The starting design is an antibody Fv modelled against a largely helical face of a bacterial protein, the homeodomain phBC6A51-type domain-containing protein. Every structure and binding effect described here comes from computation, not experiment.

Target sequence: MFIREGLKNKKTKINICNYLRGGLYKKDAAIMAGISEKTFYRWVEEDDSFDSQVEASILEYKHSLIQTLNLNAEKNGMLALQILKIRWPKEWTQPQD

Starting design: VH: EVQLVESGGGLVQPKGSLKLSCAASGFIFSLKMMNWVRQAPGKGLEWVARILNDDGSTVTYYADSVKDRFTISRDDSQSMLYLQMNNLKTEDTAMYYCVRHGRAYWGQGTSVTVSS VL: DIQMTQSPASLSASVGETVTITCRASGNIDDYLAWFQQKQGKSPQLLVYNAKKLADGVPSRFSGSGSGTQYSLKINSLQPEDFGSYYCQHRDFDSSTFGGGTKLEIK

Modelled complex:
């Protein structure tokens, strides 16, 4: 019973990280994987490996957008820049108005 | 290494306002929930507020004792946490700590005294 | 919502003794409880999380126990550096509640 629950939680954690790599926010990734936001943050607190995987998954998504910018700068770089401005406005917009 | 440094405390009259700051380093600030916790002189710990950015917006929670008077906010690009305190009362007198949620790290605190 | 009742409020003990501090929750908190140590003039530091798990660097003479609504922190073979104040904390997603604290003094 407890071993079976442990395997279910491990699979759920993998699914969450896959959603994060696809660009979902943490709340939405948790919901898509079938758990509450409360449960997600409790798992992050109690499981250092999962905490690290969550952070890495989010950074992988950011990295994929930066790669898109680099590969398509003359064609689609403005779209990638707009996404960066929306998600990280302090880093990618001028501090005026 | 994780560091949290609070500032902005001081002496203020009742019904006054004060804004506290906390500079964070040593971790990915934007991915963590943050808290303010206070400790009145000679008393225990009291949680004040919590903030996270997760769904493209900011979600905040407050203790009943400070609701509608205090506003927690953050600037993830500069790794800063803030607490705007309005309509201050003498019972708000305390050391205020910046606290990372989870496996908690605490700042050294900044002192707020509300007195006539 | 959840209230935390911590006892005793103060405790005197000698180096080498074993002491136990308790926290009672007004409802089931499912082991979502932490213990903090605060030495005089310093910020609190995490000792135990999830009721029973020791934080990194915490000596094994500290242990947490309990379930449901009743939780305890046990300190075996007290050392001089263990004197100070101890707080339990219940965490929830949208709130937190601390116990009233226990001051542990040298006898």
């Amino acid at each position: 019973m407890f071993i079976r629950e442990g395997l279910k939680n491990k699979k759920t954690k993998i699914n969450i990280c896959n959603y994060l790599r696809g660009g979902l926010y943490k709340k939405d990734a948790a919901i898509m994987a079938g758990i509450s936001e409360k449960t997600f943050y409790r798992w992050v607190e109690e499981d250092d490996s999962f905490d690290s995987q969550v952070e890495a998954s989010i950074l992988e998504y950011k990295h994929s957008l930066i790669q898109t910018l680099n590969l398509n700068a003359e064609k689609n770089g403005m779209l990638a820049l707009q996404i960066l401005k929306i998600r990280w406005p302090k880093e990618w917009t001028q501090p005026q108005d | 290494e994780v560091q949290l440094v609070e500032s902005g405390g001081g002496l203020v009259q009742p019904k006054g306002s004060l804004k506290l700051s906390c500079a964070a380093s040593g971790f990915i600030f934007s991915l963590k929930m943050m808290n303010w916790v206070r400790q009145a002189p000679g008393k225990g710990l009291e949680w004040v507020a919590r903030i996270l950015n997760d769904d493209g917006s900011t979600v905040t929670y407050y203790a009943d004792s400070v609701k509608d008077r205090f506003t927690i906010s953050r600037d993830d690009s500069q790794s800063m946490l803030y607490l705007q305190m309005n309509n201050l009362k003498t019972e708000d007198t305390a050391m205020y700590y910046c606290v990372r949620h989870g496996r908690a790290y605490w700042g050294q605190g900044t002192s707020v005294t509300v007195s006539s | 919502d959840i209230q935390m009742t911590q006892s005793p409020a103060s405790l005197s003990a000698s180096v080498g003794e074993t002491v136990t501090i308790t926290c009672r929750a007004s409802g089931n908190i499912d082991d979502y409880l932490a213990w903090f140590q605060q030495k005089q003039g310093k910020s609190p530091q995490l000792l135990v999380y999830n009721a029973k798990k020791l934080a990194d660097g915490v000596p094994s003479r500290f242990s947490g126990s309990g379930s449901g609504t009743q939780y305890s922190l046990k300190i075996n073979s007290l050392q001089p550096e263990d004197f100070g104040s101890y707080y339990c904390q219940h965490r929830d997603f949208d709130s937190s509640t601390f116990g009233g604290g226990t001051k542990l003094e040298i006898k």

Numbering is sequential along each chain. Binder residues are marked VH or VL, and unmarked residues are the target's.

VH Lys32 forms salt bridges with Asp51 and Glu55, VH Met33 rests on Tyr41, and VH Arg103 pairs with Asp48. The VL loops cover the stretch from Glu37 to Glu46. Each candidate is built on the best design so far and compared with it.

VH Asp55 grazes Tyr25 and Lys27, VL Tyr32 lies against Arg42 and hydrogen-bonds to Glu45, and VL Arg91 salt-bridges Glu45. Would changing VH Asp55 to Gly, VL Tyr32 to Arg and VL Arg91 to Tyr strengthen the grip?

Prediction: No, it weakens, and no reliable pose emerges. Both side-chain links to Glu45 are replaced, which may be the cost.

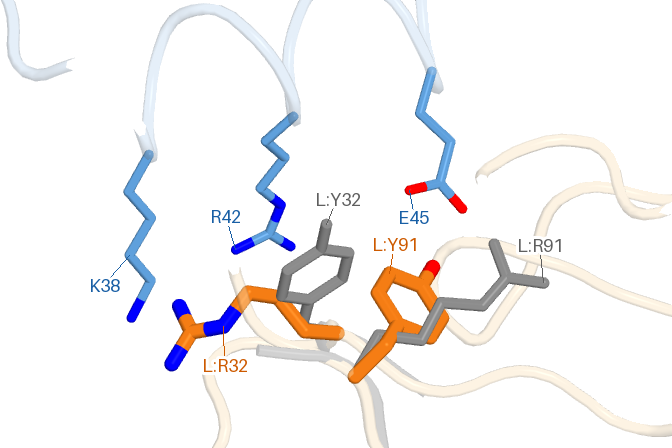
VL Tyr32 to Arg and VL Arg91 to Tyr, overlaid on the earlier pose near Lys38, Arg42 and Glu45, with old side chains gray, new ones orange and target residues blue. Here and below, any dashes link polar atoms that lie close in one sampled model; some don't hold up in repeat predictions, and the text doesn't count them.

What would you expect from VH Asp55 to Ala, VL Arg91 to Tyr and VH Thr58 to Ser, the last at a position without steady contact?

Prediction: Probably much weaker binding, with the placement uncertain. Neutral tyrosine cannot keep the salt bridge to Glu45, though that change is not isolated.

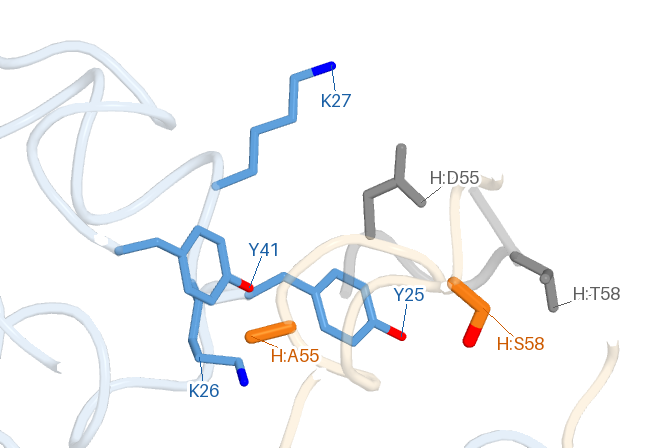
VH Asp55 to Ala and VH Thr58 to Ser, overlaid on the earlier pose near Tyr25, Lys26, Lys27 and Tyr41.

VH Leu52 brushes Glu37 and Tyr41, VL Asp30 makes a backbone hydrogen bond to Arg42, and VL Lys53 just reaches Glu46. Do VH Leu52 to Val, VL Asp30 to Ile and VL Lys53 to Asn weaken the interaction?

Prediction: Yes, greatly, and the pose is unresolved. These modest contacts do not explain so large a drop.

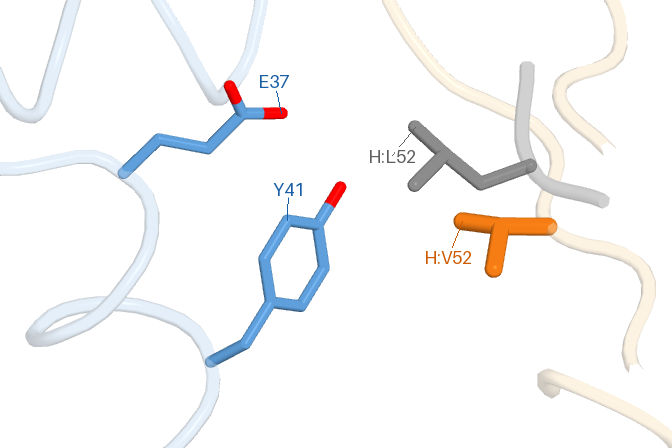
VH Leu52 to Val beside Glu37 and Tyr41.

VL Phe93 sits against Glu37, Lys38 and Tyr41. Would one anticipate poorer binding from VL Phe93 to Leu with VH Asp55 to Gly and VL Arg91 to Tyr?

Prediction: Yes, far poorer, with no dependable pose. The missing charge opposite Glu45 is again a suspect.

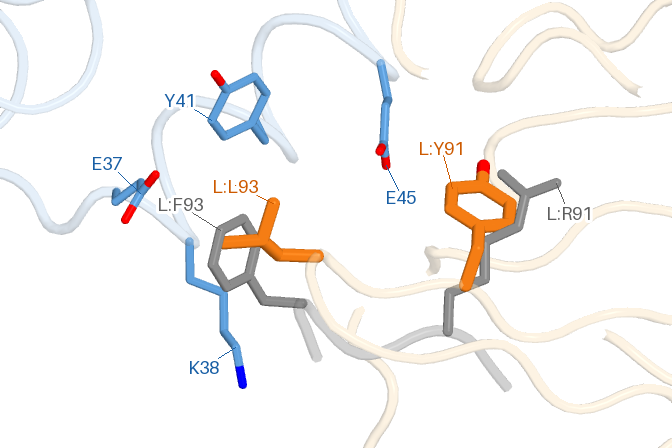
VL Phe93 to Leu and VL Arg91 to Tyr near Glu37, Lys38, Tyr41 and Glu45.

VH Leu31 leans on Glu55 and Ile58 and makes a backbone hydrogen bond to Lys26, while VH Gly102 skims Glu45. Which binds more strongly, the best design so far or a candidate with VH Leu31 to Ser, VH Gly102 to His and VL Phe93 to Leu?

Prediction: The best design so far. The candidate's position is unclear, but small, polar serine presumably covers Ile58 poorly.

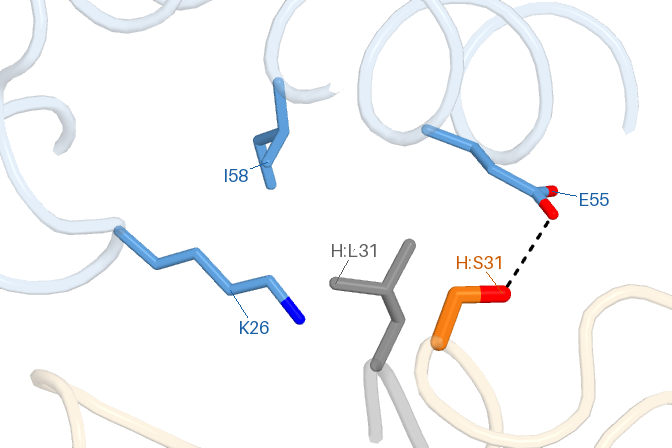
VH Leu31 to Ser near Lys26, Glu55 and Ile58.

VL Asp31 lightly touches Arg42. Would VL Asp31 to Gly with VH Leu31 to Tyr tighten the hold?

Prediction: No, it loosens, leaving the pose in doubt. Tyrosine may fit leucine's place badly, or the acid near Arg42 may be missed.

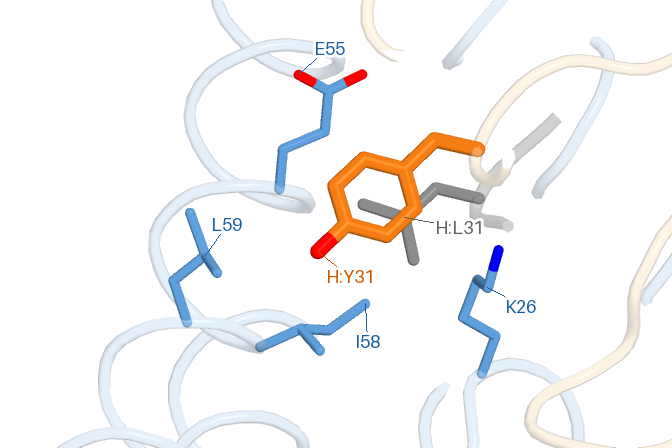
VH Leu31 to Tyr near Lys26, Glu55, Ile58 and Leu59.

VH Asp54 hydrogen-bonds to Tyr41 and the backbone of Lys26 and Lys27, despite the like charge of nearby Glu37. VH Ile28 grazes Glu55 and Leu59. What do you expect of VH Ile28 to Tyr, VH Asp54 to Ile and VH Asp55 to Ile?

Prediction: Probably a steep loss of binding. No pose is trustworthy, but isoleucine's side chain cannot accept hydrogen bonds as aspartate's does.

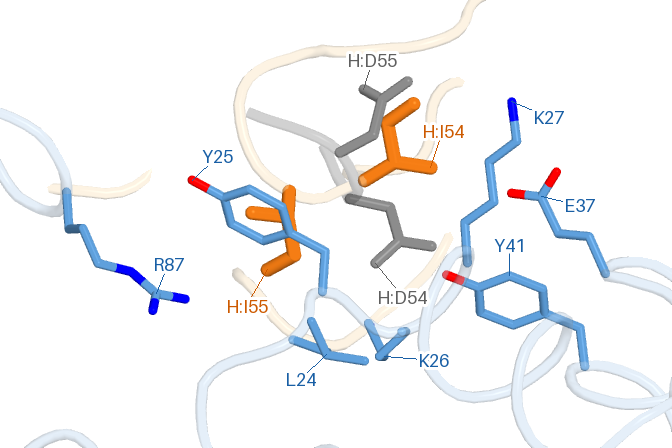
VH Asp54 to Ile and VH Asp55 to Ile, overlaid on the earlier pose near Tyr25, Lys26, Lys27, Glu37 and Tyr41.

Do VH Thr58 to Asp, VL Tyr32 to Glu and VL Arg91 to Tyr, the latter two facing Glu45, weaken the interaction?

Prediction: Yes, sharply, with no settled pose. Removing a positive charge and adding a negative one beside Glu45 plausibly causes repulsion.

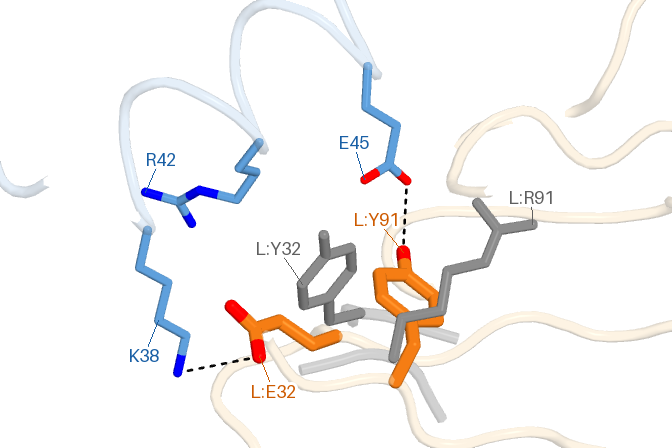
VL Tyr32 to Glu and VL Arg91 to Tyr near Lys38, Arg42 and Glu45.

Would one anticipate weaker binding from VH Leu31 to Ser, VH Asp54 to Gln and VL Tyr32 to Glu, which face Ile58, the Lys26 backbone and Arg42 respectively?

Prediction: Yes, weaker, and the placement is unreliable. Glutamine can hydrogen-bond but may be too long here, although any of these changes could be responsible.

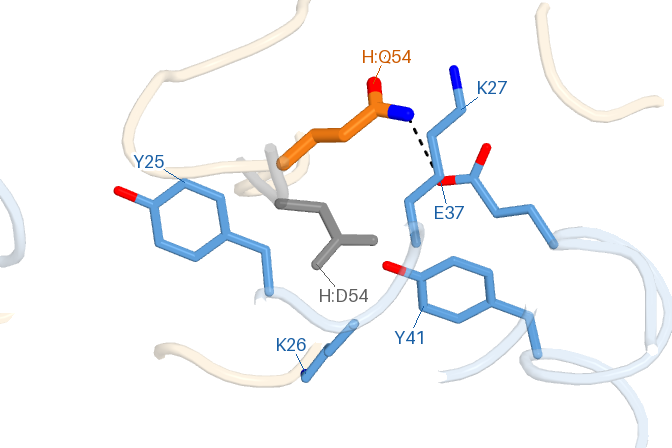
VH Asp54 to Gln near Tyr25, Lys26, Lys27, Glu37 and Tyr41.

VL Asn50 hydrogen-bonds to Glu46, and VL Asp92 salt-bridges Lys38. How does a candidate with VH Asp55 to Gly, VL Asn50 to Gln and VL Asp92 to Glu rank against the best design so far?

Prediction: It appears stronger, and all three changes carry forward. VL Gln50 lies against Glu46, VL Glu92 pairs with Arg42 instead, and VH Gly55 only brushes Tyr25. VH Asp54 gains packing on Tyr25 and VL Tyr32 a hydrogen bond to Glu46, while VL Asp30 loses its bond to Arg42. The longer side chains may reach this surface better, but credit cannot be divided.

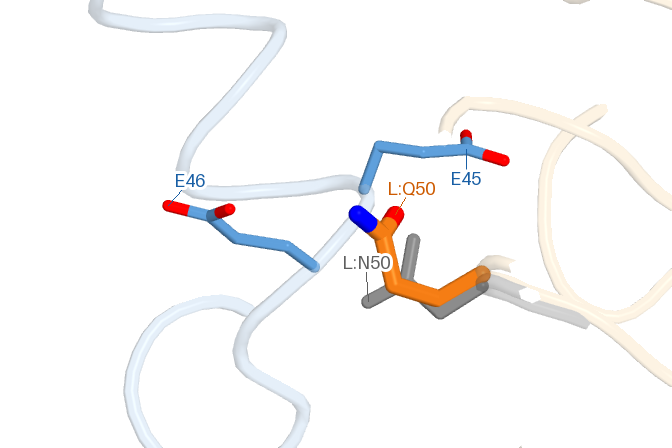
VL Asn50 to Gln near Glu45 and Glu46, with the old binder overlaid on the new pose.

VL Lys53 now hydrogen-bonds to the Glu46 backbone. Would VL Lys53 to Met, with the packing residues changed by VH Leu31 to Val and VL Phe93 to Ala, strengthen the grip?

Prediction: No, it weakens greatly, without a credible pose. Methionine cannot donate that bond, and the smaller side chains probably leave gaps.

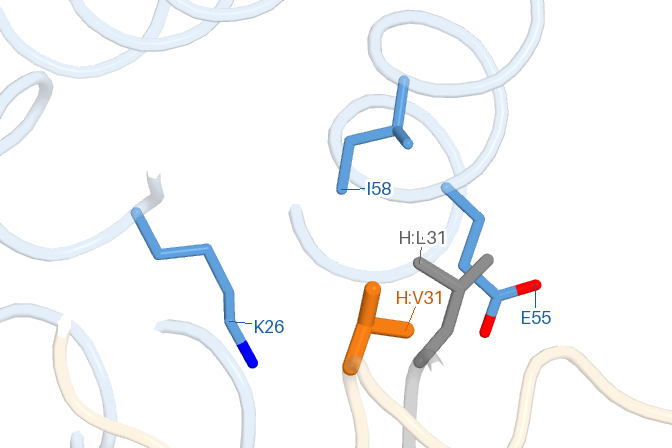
VH Leu31 to Val near Lys26, Glu55 and Ile58.

VL Tyr49, a framework residue, rests on Asp48 and hydrogen-bonds to it. What might VH Leu31 to Ile, VL Tyr49 to Gly and VL Phe93 to Asp do to binding?

Prediction: Probably weaken it severely, with the pose undetermined. Glycine offers Asp48 no side chain, and the new aspartate would sit near acidic Glu37.

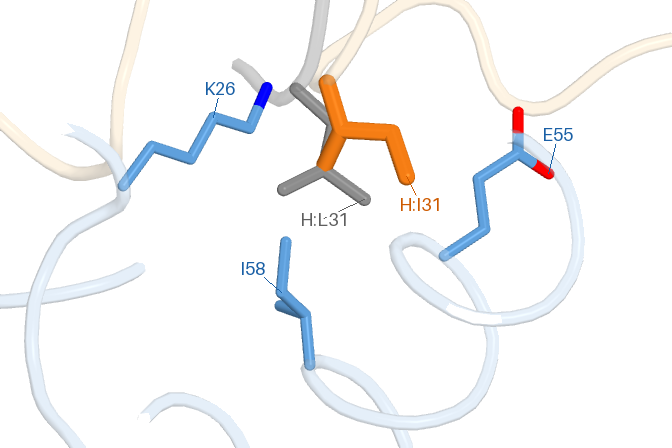
VH Leu31 to Ile near Lys26, Glu55 and Ile58.

Do VH Leu31 to Asp, VH Asp54 to Leu and VL Arg91 to Gln, at positions contacting Glu55, the Lys26 backbone and Glu45 respectively, weaken the interaction?

Prediction: Yes, by a wide margin, and no firm pose results. Likely causes include an acid facing Glu55 and the loss of both hydrogen bonding and a salt bridge.

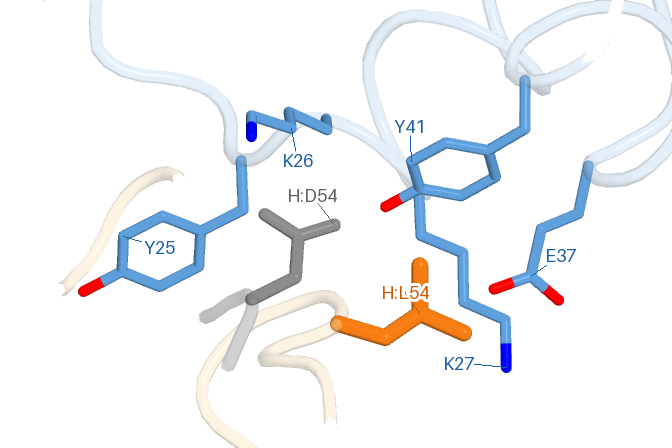
VH Asp54 to Leu, overlaid on the earlier pose near Tyr25, Lys26, Lys27, Glu37 and Tyr41.

VL Ala55 makes no steady contact. Would one anticipate poorer binding from VL Ala55 to Leu, together with VL Tyr49 to Arg opposite Asp48 and VL Phe93 to Leu opposite Tyr41?

Prediction: No, better binding, and all three changes are kept. VL Arg49 salt-bridges Asp48, rests on Glu46 and hydrogen-bonds to the backbone of Glu45 and Glu46. VL Leu93 covers Glu37 and Tyr41, while VL Leu55 still has no steady partner. VL Tyr32 and VL Lys53 lose their bonds to Glu46, and VH Asp54 trades Tyr25 for Lys27 and Tyr41. Arginine's match to the acidic patch is a plausible, though unisolated, explanation.

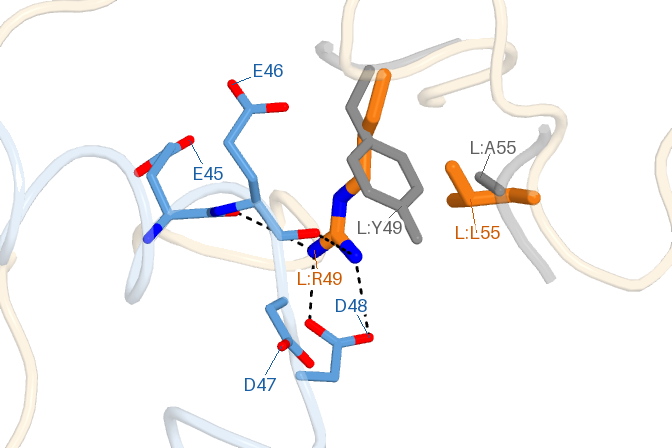
VL Tyr49 to Arg and VL Ala55 to Leu near Glu45, Glu46, Asp47 and Asp48, with the old binder overlaid on the new pose.

VH His101 presses on Glu45 and hydrogen-bonds to it, and VL Glu92 pairs with Arg42. Which binds more strongly, the best design so far or a candidate with VH His101 to Ser and VL Glu92 to Asp?

Prediction: The candidate, so both changes stay. VH Ser101 keeps the hydrogen bond, and the restored VL Asp92 bridges both Lys38 and Arg42. VH Arg50 gains a salt bridge to Glu45, perhaps because serine leaves room, while VL Arg49 loses its bond to the Glu46 backbone.

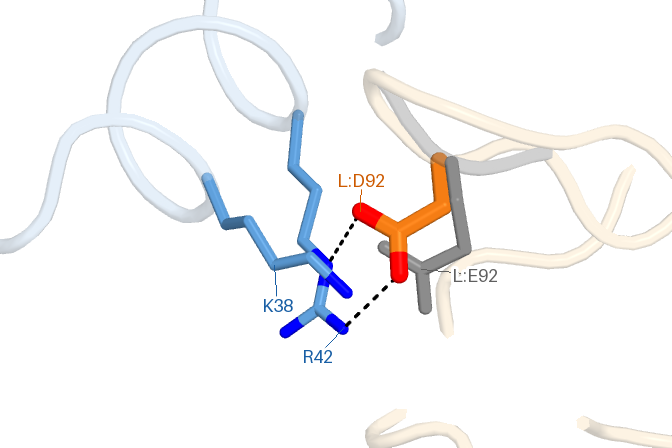
VL Glu92 to Asp beside Lys38 and Arg42.

VH Arg50 pairs with Glu45, VL Tyr32 now lies across Arg42 and Glu46, and VL Leu33 has no steady contact. Would VH Arg50 to His, VL Tyr32 to Asp and VL Leu33 to His strengthen the grip?

Prediction: No, it becomes much weaker, and the pose is uncertain. Short, mostly neutral histidine probably forfeits the salt bridge, and aspartate lacks tyrosine's broad ring.

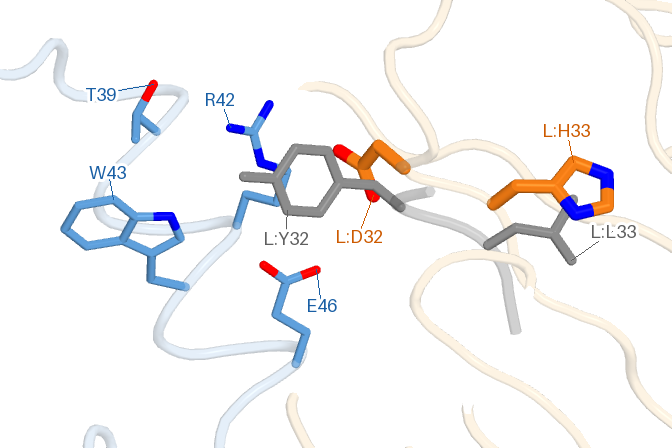
VL Tyr32 to Asp and VL Leu33 to His near Thr39, Arg42, Trp43 and Glu46.

VH Gly55 skims Tyr25 and Lys27, and VL Leu93 now covers Glu37, Lys38 and Tyr41. What would you expect from VH Gly55 to Ala, VL Tyr32 to Leu and VL Leu93 to Phe?

Prediction: Probably far weaker binding. VH Ala55 gains packing on Tyr25 and VH Ile28 on Glu55, but VL Leu32 holds only Arg42, VL Phe93 misses Glu37, and VL Asp94 loses a salt bridge to Lys38. The VL losses seem to outweigh the VH gains.

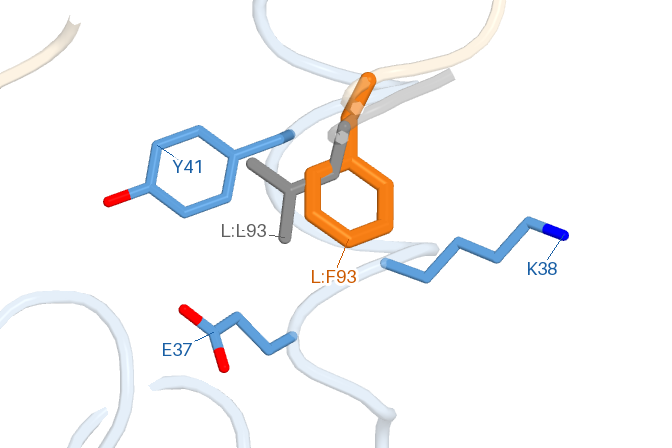
VL Leu93 to Phe near Glu37, Lys38 and Tyr41.

VH Gly56 just touches Tyr25, and VH Ser101 hydrogen-bonds to Glu45. Do VH Gly56 to Leu, VH Ser101 to Lys and VL Leu93 to Ile weaken the interaction?

Prediction: Yes, heavily, with no convincing pose. Lysine's charge suits Glu45, but its length may crowd VH Arg50, and the other changes could matter as much.

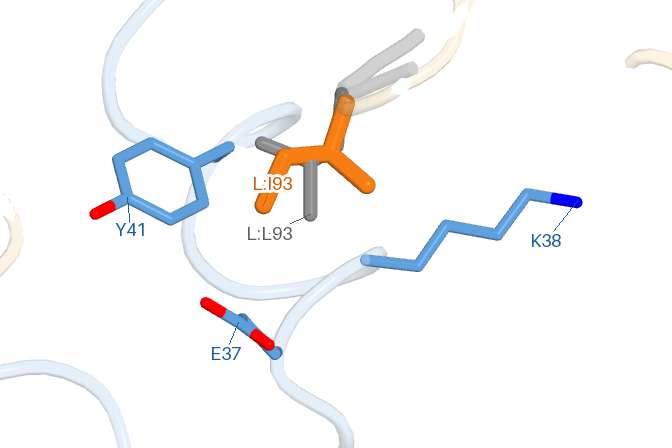
VL Leu93 to Ile near Glu37, Lys38 and Tyr41.

The overall best design carries VH Asp55 to Gly, VH His101 to Ser, VL Tyr49 to Arg, VL Asn50 to Gln, VL Ala55 to Leu and VL Phe93 to Leu. It is predicted to bind far better than the start, with moderate confidence in its interface.

Final design: VH: EVQLVESGGGLVQPKGSLKLSCAASGFIFSLKMMNWVRQAPGKGLEWVARILNDGGSTVTYYADSVKDRFTISRDDSQSMLYLQMNNLKTEDTAMYYCVRSGRAYWGQGTSVTVSS VL: DIQMTQSPASLSASVGETVTITCRASGNIDDYLAWFQQKQGKSPQLLVRQAKKLLDGVPSRFSGSGSGTQYSLKINSLQPEDFGSYYCQHRDLDSSTFGGGTKLEIK

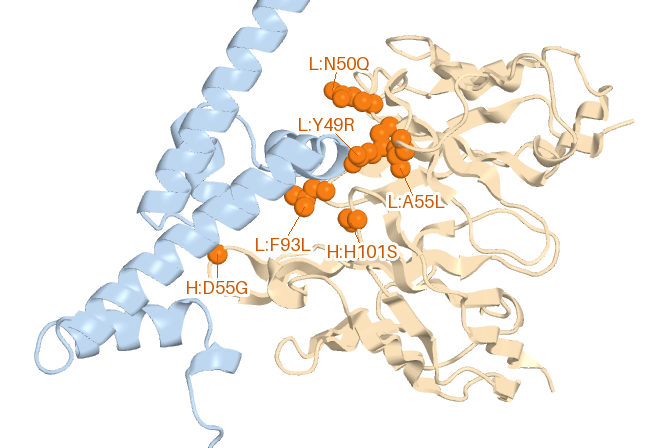
The whole final complex, with the target pale blue, the binder pale orange and side chains that differ from the start as orange spheres.

Against this target, the predictions favor positive charge around Glu45, Glu46 and Asp48, supplied by VH Arg50, VL Arg49 and VL Arg91 and supported by small VH Ser101 and polar VL Gln50. They favor VL Asp92 and VL Asp94 opposite the basic patch of Lys38 and Arg42, VH Lys32 opposite Asp51 and Glu55, and VH Asp54 at the Lys26 and Lys27 backbone. For packing, they favor VH Leu31 on Ile58 and Leu59, VL Tyr32 across Arg42 and Glu46, and VH Met33, VH Leu52 and VL Leu93 around Tyr41.

They argue against adding acids near Glu45 or Glu55, and against replacing VH Leu31, VH Asp54, VL Tyr32 or VL Arg91. Every candidate altering one of those is predicted to bind less well, although other changes always came along.